Engineer: This site on nicotinamide-nucleotide amidase from Adhaeribacter mixes charged, polar and hydrophobic side chains across helices and strands. A binder has to make up for the water it displaces from each, so which chemistry belongs where?

The target sequence is MNATDLTRIVTKLRDKKLTIAFAESVTGGMLISEFVKAKGASDVLLGSIVTYAEEVKQKVLGVKKQTLKLYTAESQQVTNEMVLGLYKLLNAEMCVAVTGLSGQGASETSEKPVGTVFFSIYCKSRVEEFRQEFAQENGDIRKQAAEFIFEKIETTIDRHFERE

The starting minibinder, 69 residues long, is MFIVEDDDGEVLLELESEDDFIEFIKKNPVLYEFFLEFMDEDDTIEDFVDFLLRFYPSEFREKIRKYLR

Co-folded model of the target and the binder:
């Protein structure tokens, strides 16, 4: 997603008086790095919290140790807990969390192959969940994840605030 | 009777009592940990159900599916 597309998202957030924040793991800060390319990003962006290690997810975002043990860090359940912790910490109107498997072979399974990414968007007191399996053949998994979630952020803004 | 519904009014779980729901939660360690942190004197069980459906839907729905199996 290019700077013009991201600027459209920023304009929508600003027009609706929404702030946005990120909780990143697999993307390593790429979501905020791409988002700041948009004109006017500073009007809506609170920040990003990169919780790469499981201990950091627990200490900073309050992810439950039991959830990490039962489901691993790369799961919808942990991603939801990251977005809940992000919301509790920053109170952004839109909070976005992401985990996934970008290219290390140690944790993939047949049910979670490399390229599996989980997303959570908190907005309007509700979490929306997404799961995608991106193909390594199509380029960097993290870049594909960023493009996907920015599109979903825009759709979420349109859906929630068109109905209000 | 205690009924858990989604936003569309679909019944996800139907139990004979609120106490039966609490027992269901107690058997699910992650949900019970949230229950202990969430509940105080001002919160209701219905408030907790709403919290789970809004903030933790995959885990809650998965445990409901396992219970009904």
């Amino acid at each position: 997603m290019n700077a013009t597309d991201l600027t459209r998202i920023v304009t929508k957030l600003r027009d609706k008086k929404l702030t946005i924040a990120f909780a990143e793991s697999v993307t390593g800060g790429m979501l905020i790095s791409e988002f700041v390319k948009a004109k006017g990003a500073s009007d809506v962006l609170l920040g990003s919290i990169v919780t790469y290690a499981e201990e950091v997810k627990q200490k900073v975002l309050g992810v439950k140790k039991q959830t990490l043990k039962l489901y691993t860090a790369e799961s919808q359940q942990v991603t939801n807990e990251m977005v809940l912790g992000l919301y509790k910490l920053l109170n952004a109107e839109m909070c976005v969390a992401v985990t996934g498997l970008s290219g290390q072979g140690a944790s993939e399974t047949s049910e979670k192959p490399v390229g599996t990414v989980f997303f959570s968007i908190y907005c309007k007191s509700r979490v929306e969940e997404f799961r995608q399996e991106f193909a390594q053949e199509n380029g960097d998994i993290r870049k594909q994840a960023a493009e996907f979630i920015f599109e979903k952020i825009e759709t979420t803004i349109d859906r929630h605030f068109e109905r209000e | 009777m205690f009924i858990v519904e989604d936003d569309d009014g679909e019944v996800l779980l139907e139990l004979e009592s609120e106490d039966d729901f609490i027992e269901f939660i107690k058997k699910n360690p992650v949900l019970y940990e949230f229950f202990l942190e969430f509940m105080d004197e001002d919160d209701t069980i219905e408030d907790f159900v709403d919290f789970l459906l809004r903030f933790y839907p995959s885990e809650f729905r998965e445990k409901i599916r396992k219970y009904l199996r």

Analyst: Every structure and effect here is computed, resting on a model's assessment of the interface rather than on measurement.

Engineer: The first step changes binder Arg54 to Lys. The arginine hydrogen-bonds to the backbone of target Ser125, while its own backbone pairs with that of target Val127. What happens?

Analyst: The mutation is expected to hurt, and the variant has no reliable placement on the target. Lysine keeps the charge, so arginine's reach or its broad hydrogen-bonding group probably matters.

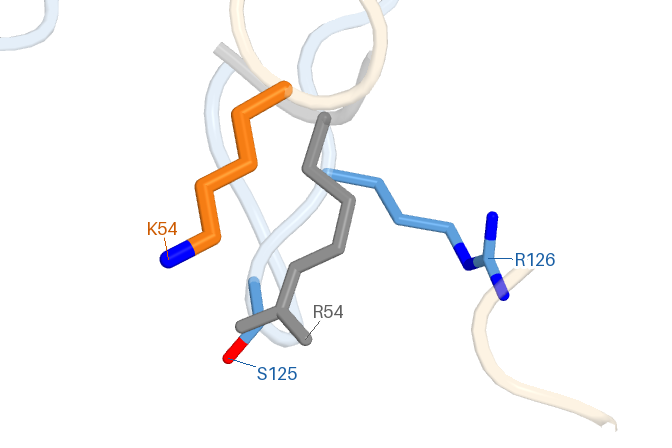
Binder Arg54 to Lys, with the old side chain gray, the new one orange, and target Ser125 and Arg126 blue. Only one of the repeated predictions is pictured each time, with dashes for its possible hydrogen bonds; a bond that most other predictions lack is treated as absent in the text.

Engineer: What about binder Glu37 to Lys? This helix 2 glutamate forms a salt bridge with target Lys64.

Analyst: That is predicted to diminish binding sharply. The binding arrangement becomes uncertain, plausibly because an attractive pair gives way to two positive charges.

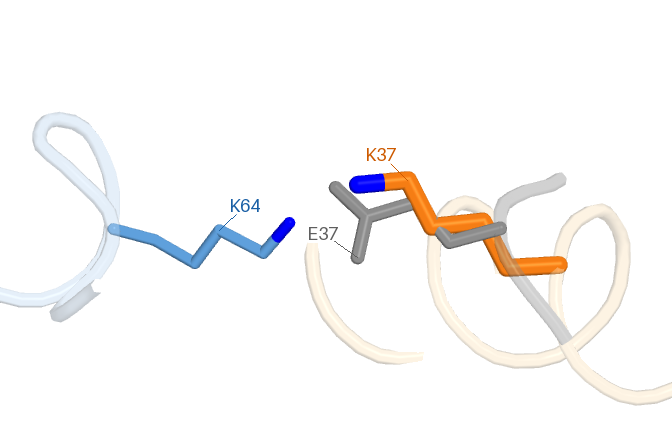
Binder Glu37 to Lys, shown with target Lys64.

Engineer: Binder Val30, in the same helix, rests against target Gln66. How does Val30 to Thr fare?

Analyst: It is predicted to be harmless, with no real gain, so valine stays. Threonine still meets Gln66, though binder Phe34 loses its contact with target Glu81. The similar size and branched shape probably let threonine stand in.

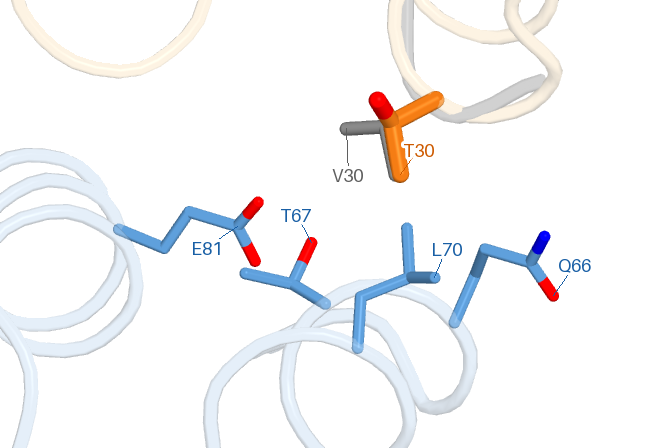
Binder Val30 to Thr, with target Gln66, Thr67, Leu70 and Glu81.

Engineer: Back at the partner of target Lys64, what does binder Glu37 to Leu do?

Analyst: This variant is predicted to bind far worse, and its contacts cannot be trusted. A neutral replacement suffers as well as a positive one, which suggests that losing the salt bridge is costly even without repulsion.

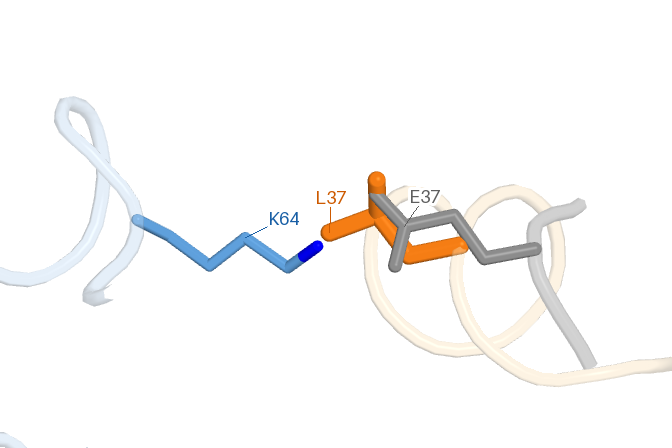
Binder Glu37 to Leu, laid onto the earlier design's pose, with target Lys64.

Engineer: Binder Phe55, in helix 3, lies against target Leu84, Tyr122 and Ser125. What comes of Phe55 to Asp?

Analyst: It is expected to hurt badly. No dependable complex emerges. A small carboxylate is costly to strip of water and probably cannot replace a ring against this largely hydrophobic patch.

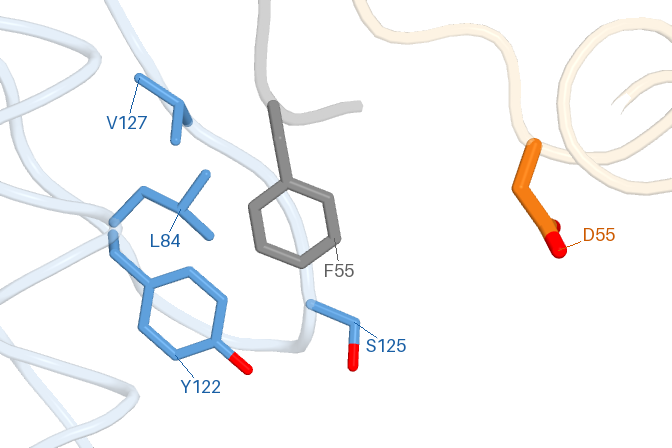
Binder Phe55 to Asp, laid onto the earlier design's pose, with target Leu84, Tyr122, Ser125 and Val127.

Engineer: In helix 4, binder Lys63 only grazes target Tyr71. Suppose the mutation is Lys63 to Phe.

Analyst: That is predicted to be very harmful, leaving the binder's position unresolved. The faint original contact does not explain so large an effect, though a rigid ring may fit poorly where a flexible, charged chain sits.

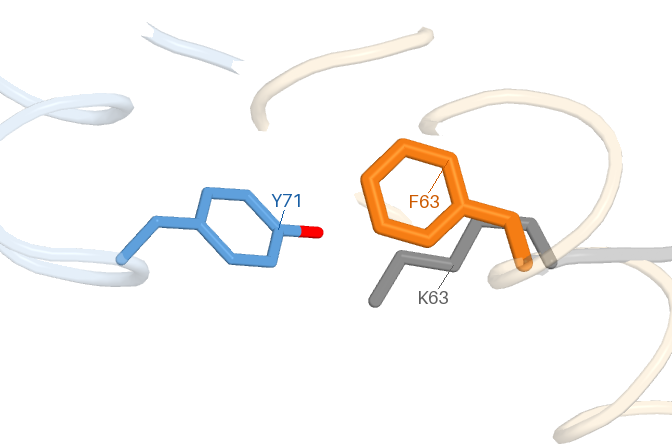
Binder Lys63 to Phe, shown with target Tyr71.

Engineer: And binder Leu53 to Asn? The leucine is in helix 3 and makes only glancing contact with target Arg126.

Analyst: Binding is predicted to diminish greatly, with no clear docking arrangement. Direct contacts offer little explanation. Asparagine is more polar and less suited to helices, so it may unsettle the segment carrying binder Arg54 and Phe55.

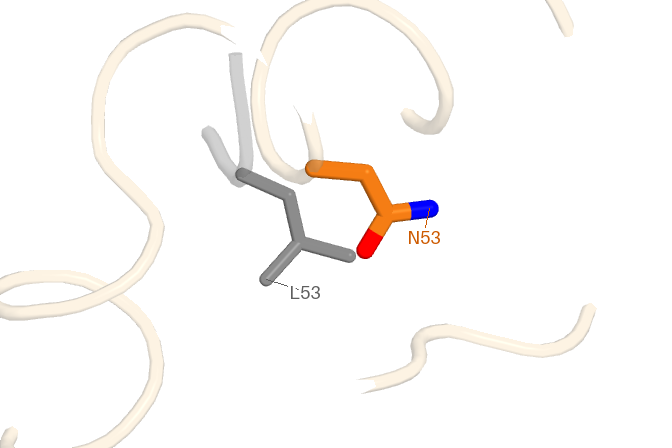
Binder Leu53 to Asn, with no target residue close enough to be drawn.

Engineer: Returning to the lysine that brushes target Tyr71, how about binder Lys63 to Arg?

Analyst: It is expected to hurt, though less than phenylalanine, and the placement is again doubtful. Keeping the charge may soften the loss, but both replacements have bulkier ends than lysine, which this position may not accommodate.

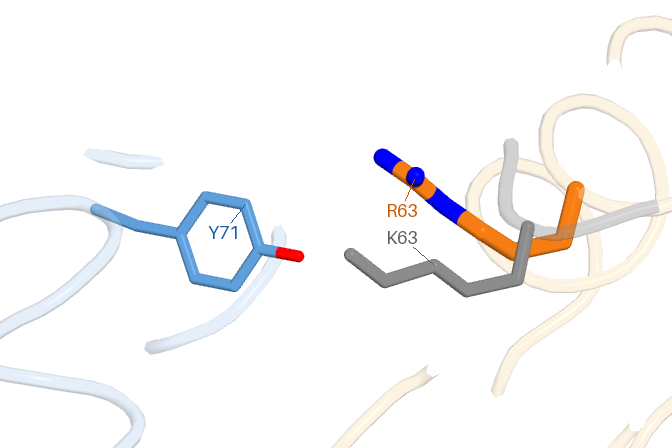
Binder Lys63 to Arg, shown with target Tyr71.

Engineer: The next step is binder Arg54 to Ile, at the residue that hydrogen-bonds to the backbones of target Ser125 and Val127. What is the effect?

Analyst: The design is predicted to bind worse, without a settled interface. Isoleucine's side chain cannot donate a hydrogen bond. Together with the lysine result, that points to arginine's particular way of reaching Ser125.

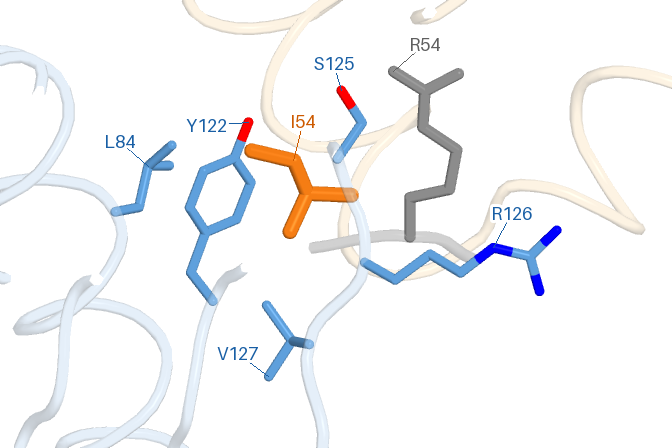
Binder Arg54 to Ile, with target Leu84, Tyr122, Ser125, Arg126 and Val127.

Engineer: Binder Pro57 sits at the start of helix 4, against target Glu129. What follows from Pro57 to Lys?

Analyst: The mutation is predicted to be strongly harmful. There is no trustworthy structure to show a salt bridge with Glu129. Proline's compact ring and restricted backbone may be worth more here than a complementary charge.

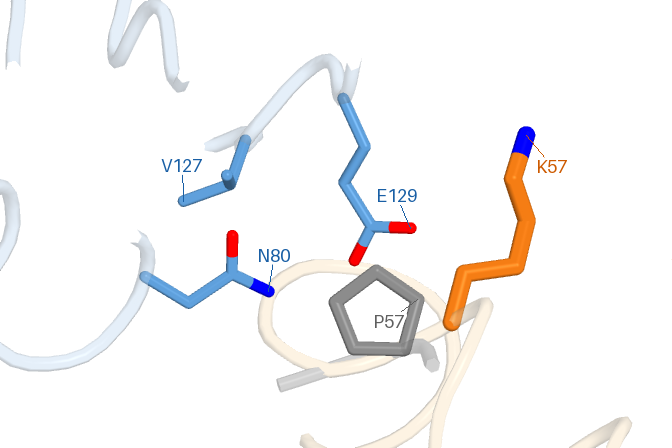
Binder Pro57 to Lys, with target Asn80, Val127 and Glu129.

Engineer: What of binder Glu33 to Val? This helix 2 glutamate leans on target Lys64.

Analyst: That is predicted to diminish binding, and the new contacts are uncertain. Valine is shorter and uncharged, so it may lose both the contact and a general attraction to the lysine.

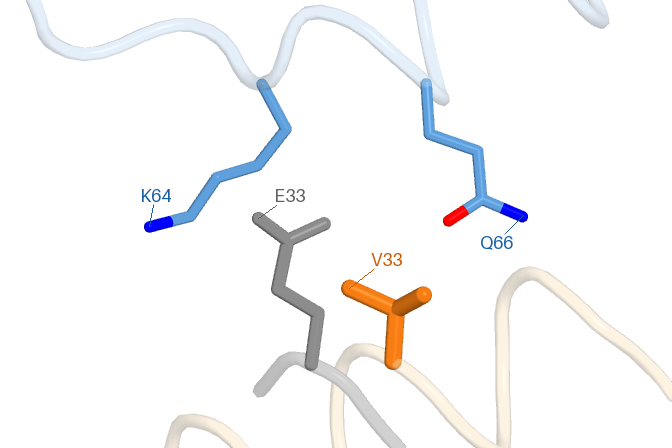
Binder Glu33 to Val, with target Lys64 and Gln66.

Engineer: Binder Tyr56, in the loop between helices 3 and 4, lightly touches target Asn80 and Glu81. How does Tyr56 to Phe compare?

Analyst: It is predicted to boost binding greatly, and this variant replaces the starting design as the running best. Phe56 settles against target Asn80, Glu81 and Leu84. Binder Phe34 also gains contact with Leu84, and binder Phe55 trades target Ser125 for Val127, while binder Ser58 loses its backbone hydrogen bond to target Glu129. Removing the hydroxyl probably lets the ring sit closer without burying a polar group.

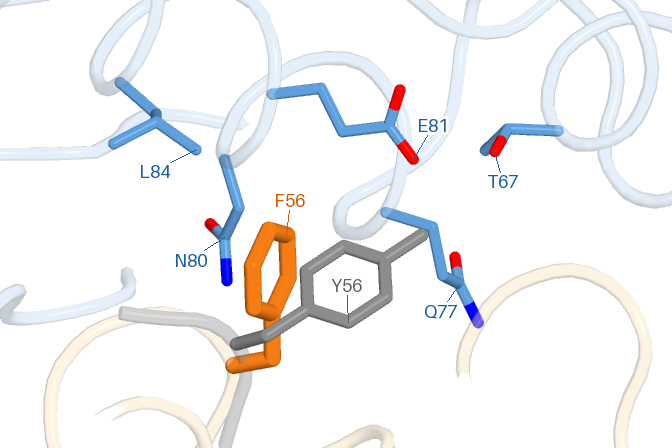
Binder Tyr56 to Phe, with target Thr67, Gln77, Asn80, Glu81 and Leu84.

Engineer: With Phe56 carried forward, binder Val30 contacts target Gln66 and Thr67. What does Val30 to Ala do?

Analyst: That is expected to hurt a great deal. Alanine only skims target Gln66, Thr67 and Leu70, and binder Glu59 loses its hydrogen bond to target Tyr71. Since threonine is tolerated in the starting design, this position seems to need volume more than strict hydrophobicity.

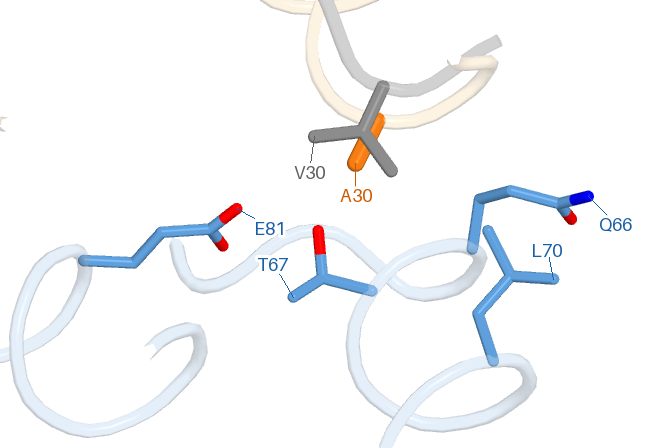
Binder Val30 to Ala, with target Gln66, Thr67, Leu70 and Glu81.

Engineer: Binder Pro57 still rests on target Glu129 in the running best. What about Pro57 to Arg?

Analyst: The variant is predicted to bind much worse and cannot be placed with confidence. Both long, positive replacements fare poorly, which fits a role for proline in shaping the start of helix 4, although size and charge could also contribute.

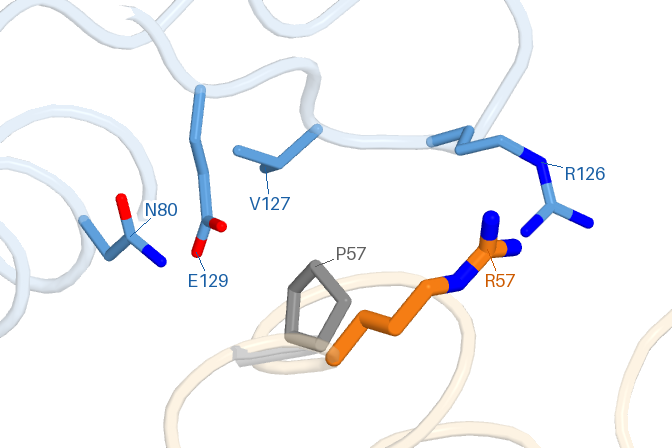
Binder Pro57 to Arg, laid onto the earlier design's pose, with target Asn80, Arg126, Val127 and Glu129.

Engineer: Binder Glu59, in helix 4, hydrogen-bonds to target Tyr71 and Gln77 and also lies against the latter. How does Glu59 to Phe turn out?

Analyst: It is expected to help, and it joins the running best. The ring gives up those hydrogen bonds and packs against both residues. Binder Phe56 gains contact with target Gln77 and binder Ser58 regains its backbone bond to target Glu129, while binder Phe34 loses target Leu84. Surface hydrogen bonds compete with water, so covering Tyr71 with a ring may be the better trade.

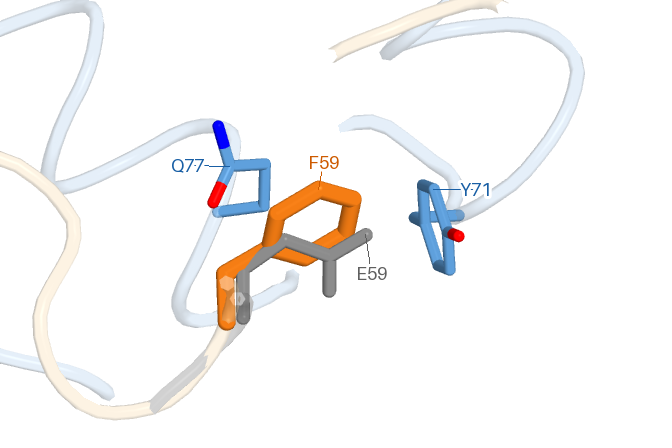
Binder Glu59 to Phe, with target Tyr71 and Gln77.

Engineer: Binder Arg69, at the end of the chain, has no consistent contact with the target. What happens with Arg69 to Gln?

Analyst: The mutation is predicted to be helpful and is kept alongside Phe56 and Phe59. Glutamine makes no lasting contact either, so the interface does not explain the gain.

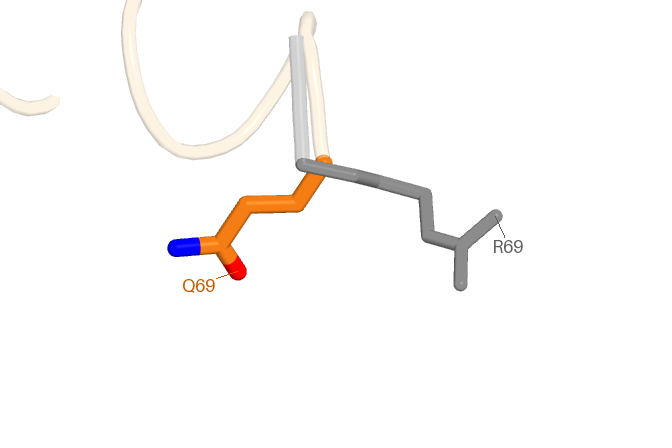
Binder Arg69 to Gln, with no target residue close enough to be drawn.

Engineer: Binder Pro29, in helix 2, sits against target Gln66. And Pro29 to Glu?

Analyst: That design is predicted to bind worse, so proline stays. Glutamate keeps the contact and adds a hydrogen bond to Gln66, but the bond may not repay the loss of proline's rigidity.

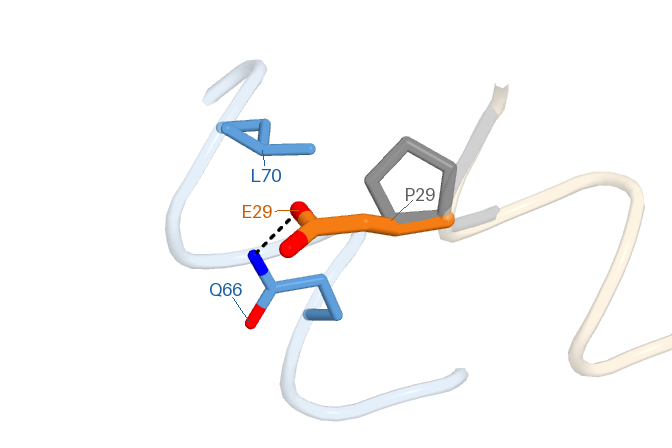
Binder Pro29 to Glu, with target Gln66 and Leu70.

Engineer: Which design comes out best overall?

Analyst: The one carrying Tyr56 to Phe, Glu59 to Phe and Arg69 to Gln. It is predicted to bind far better than the start, and its interface is modelled with confidence.

Its sequence is MFIVEDDDGEVLLELESEDDFIEFIKKNPVLYEFFLEFMDEDDTIEDFVDFLLRFFPSFFREKIRKYLQ

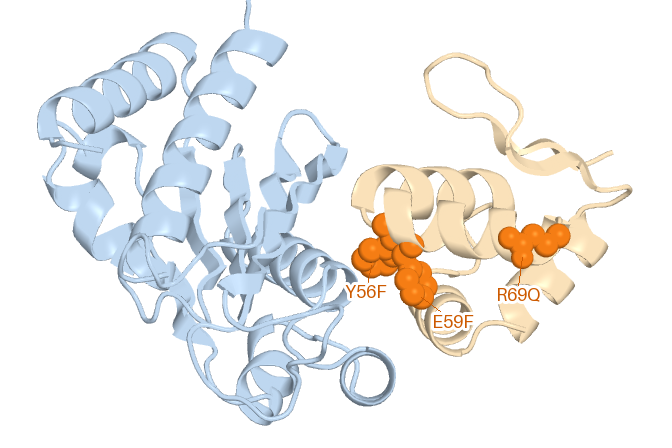
The whole final complex, with the target pale blue, the binder pale orange, and the side chains that differ from the start as orange spheres.

Engineer: So what does this target want from a binder?

Analyst: The predictions favor an aromatic centre. Binder Phe55 covers target Leu84, Tyr122 and Val127, with binder Phe51 also on Leu84. Binder Phe56 lies against target Gln77, Asn80 and Glu81, and binder Phe59 against target Tyr71 and Gln77.

Around those rings, they favor specific polar partners. Target Lys64 takes a salt bridge from binder Glu37, flanked by binder Glu33 and Phe34. Binder Arg54 bonds to the target backbone at Ser125 and Val127, and binder Lys63 hydrogen-bonds to target Tyr71 in the final model. Binder Asp7 and Ser58 pair with target Arg126 and Glu129 respectively, though no mutation tests them.

Within the binder, the predictions also favor prolines at 29 and 57, a valine-sized side chain at 30, leucine at 53, and glutamine over arginine at 69. They argue against removing the acids at 33 and 37, putting aspartate at 55, keeping the ring hydroxyl at 56, or treating lysine and arginine as interchangeable at 54 and 63.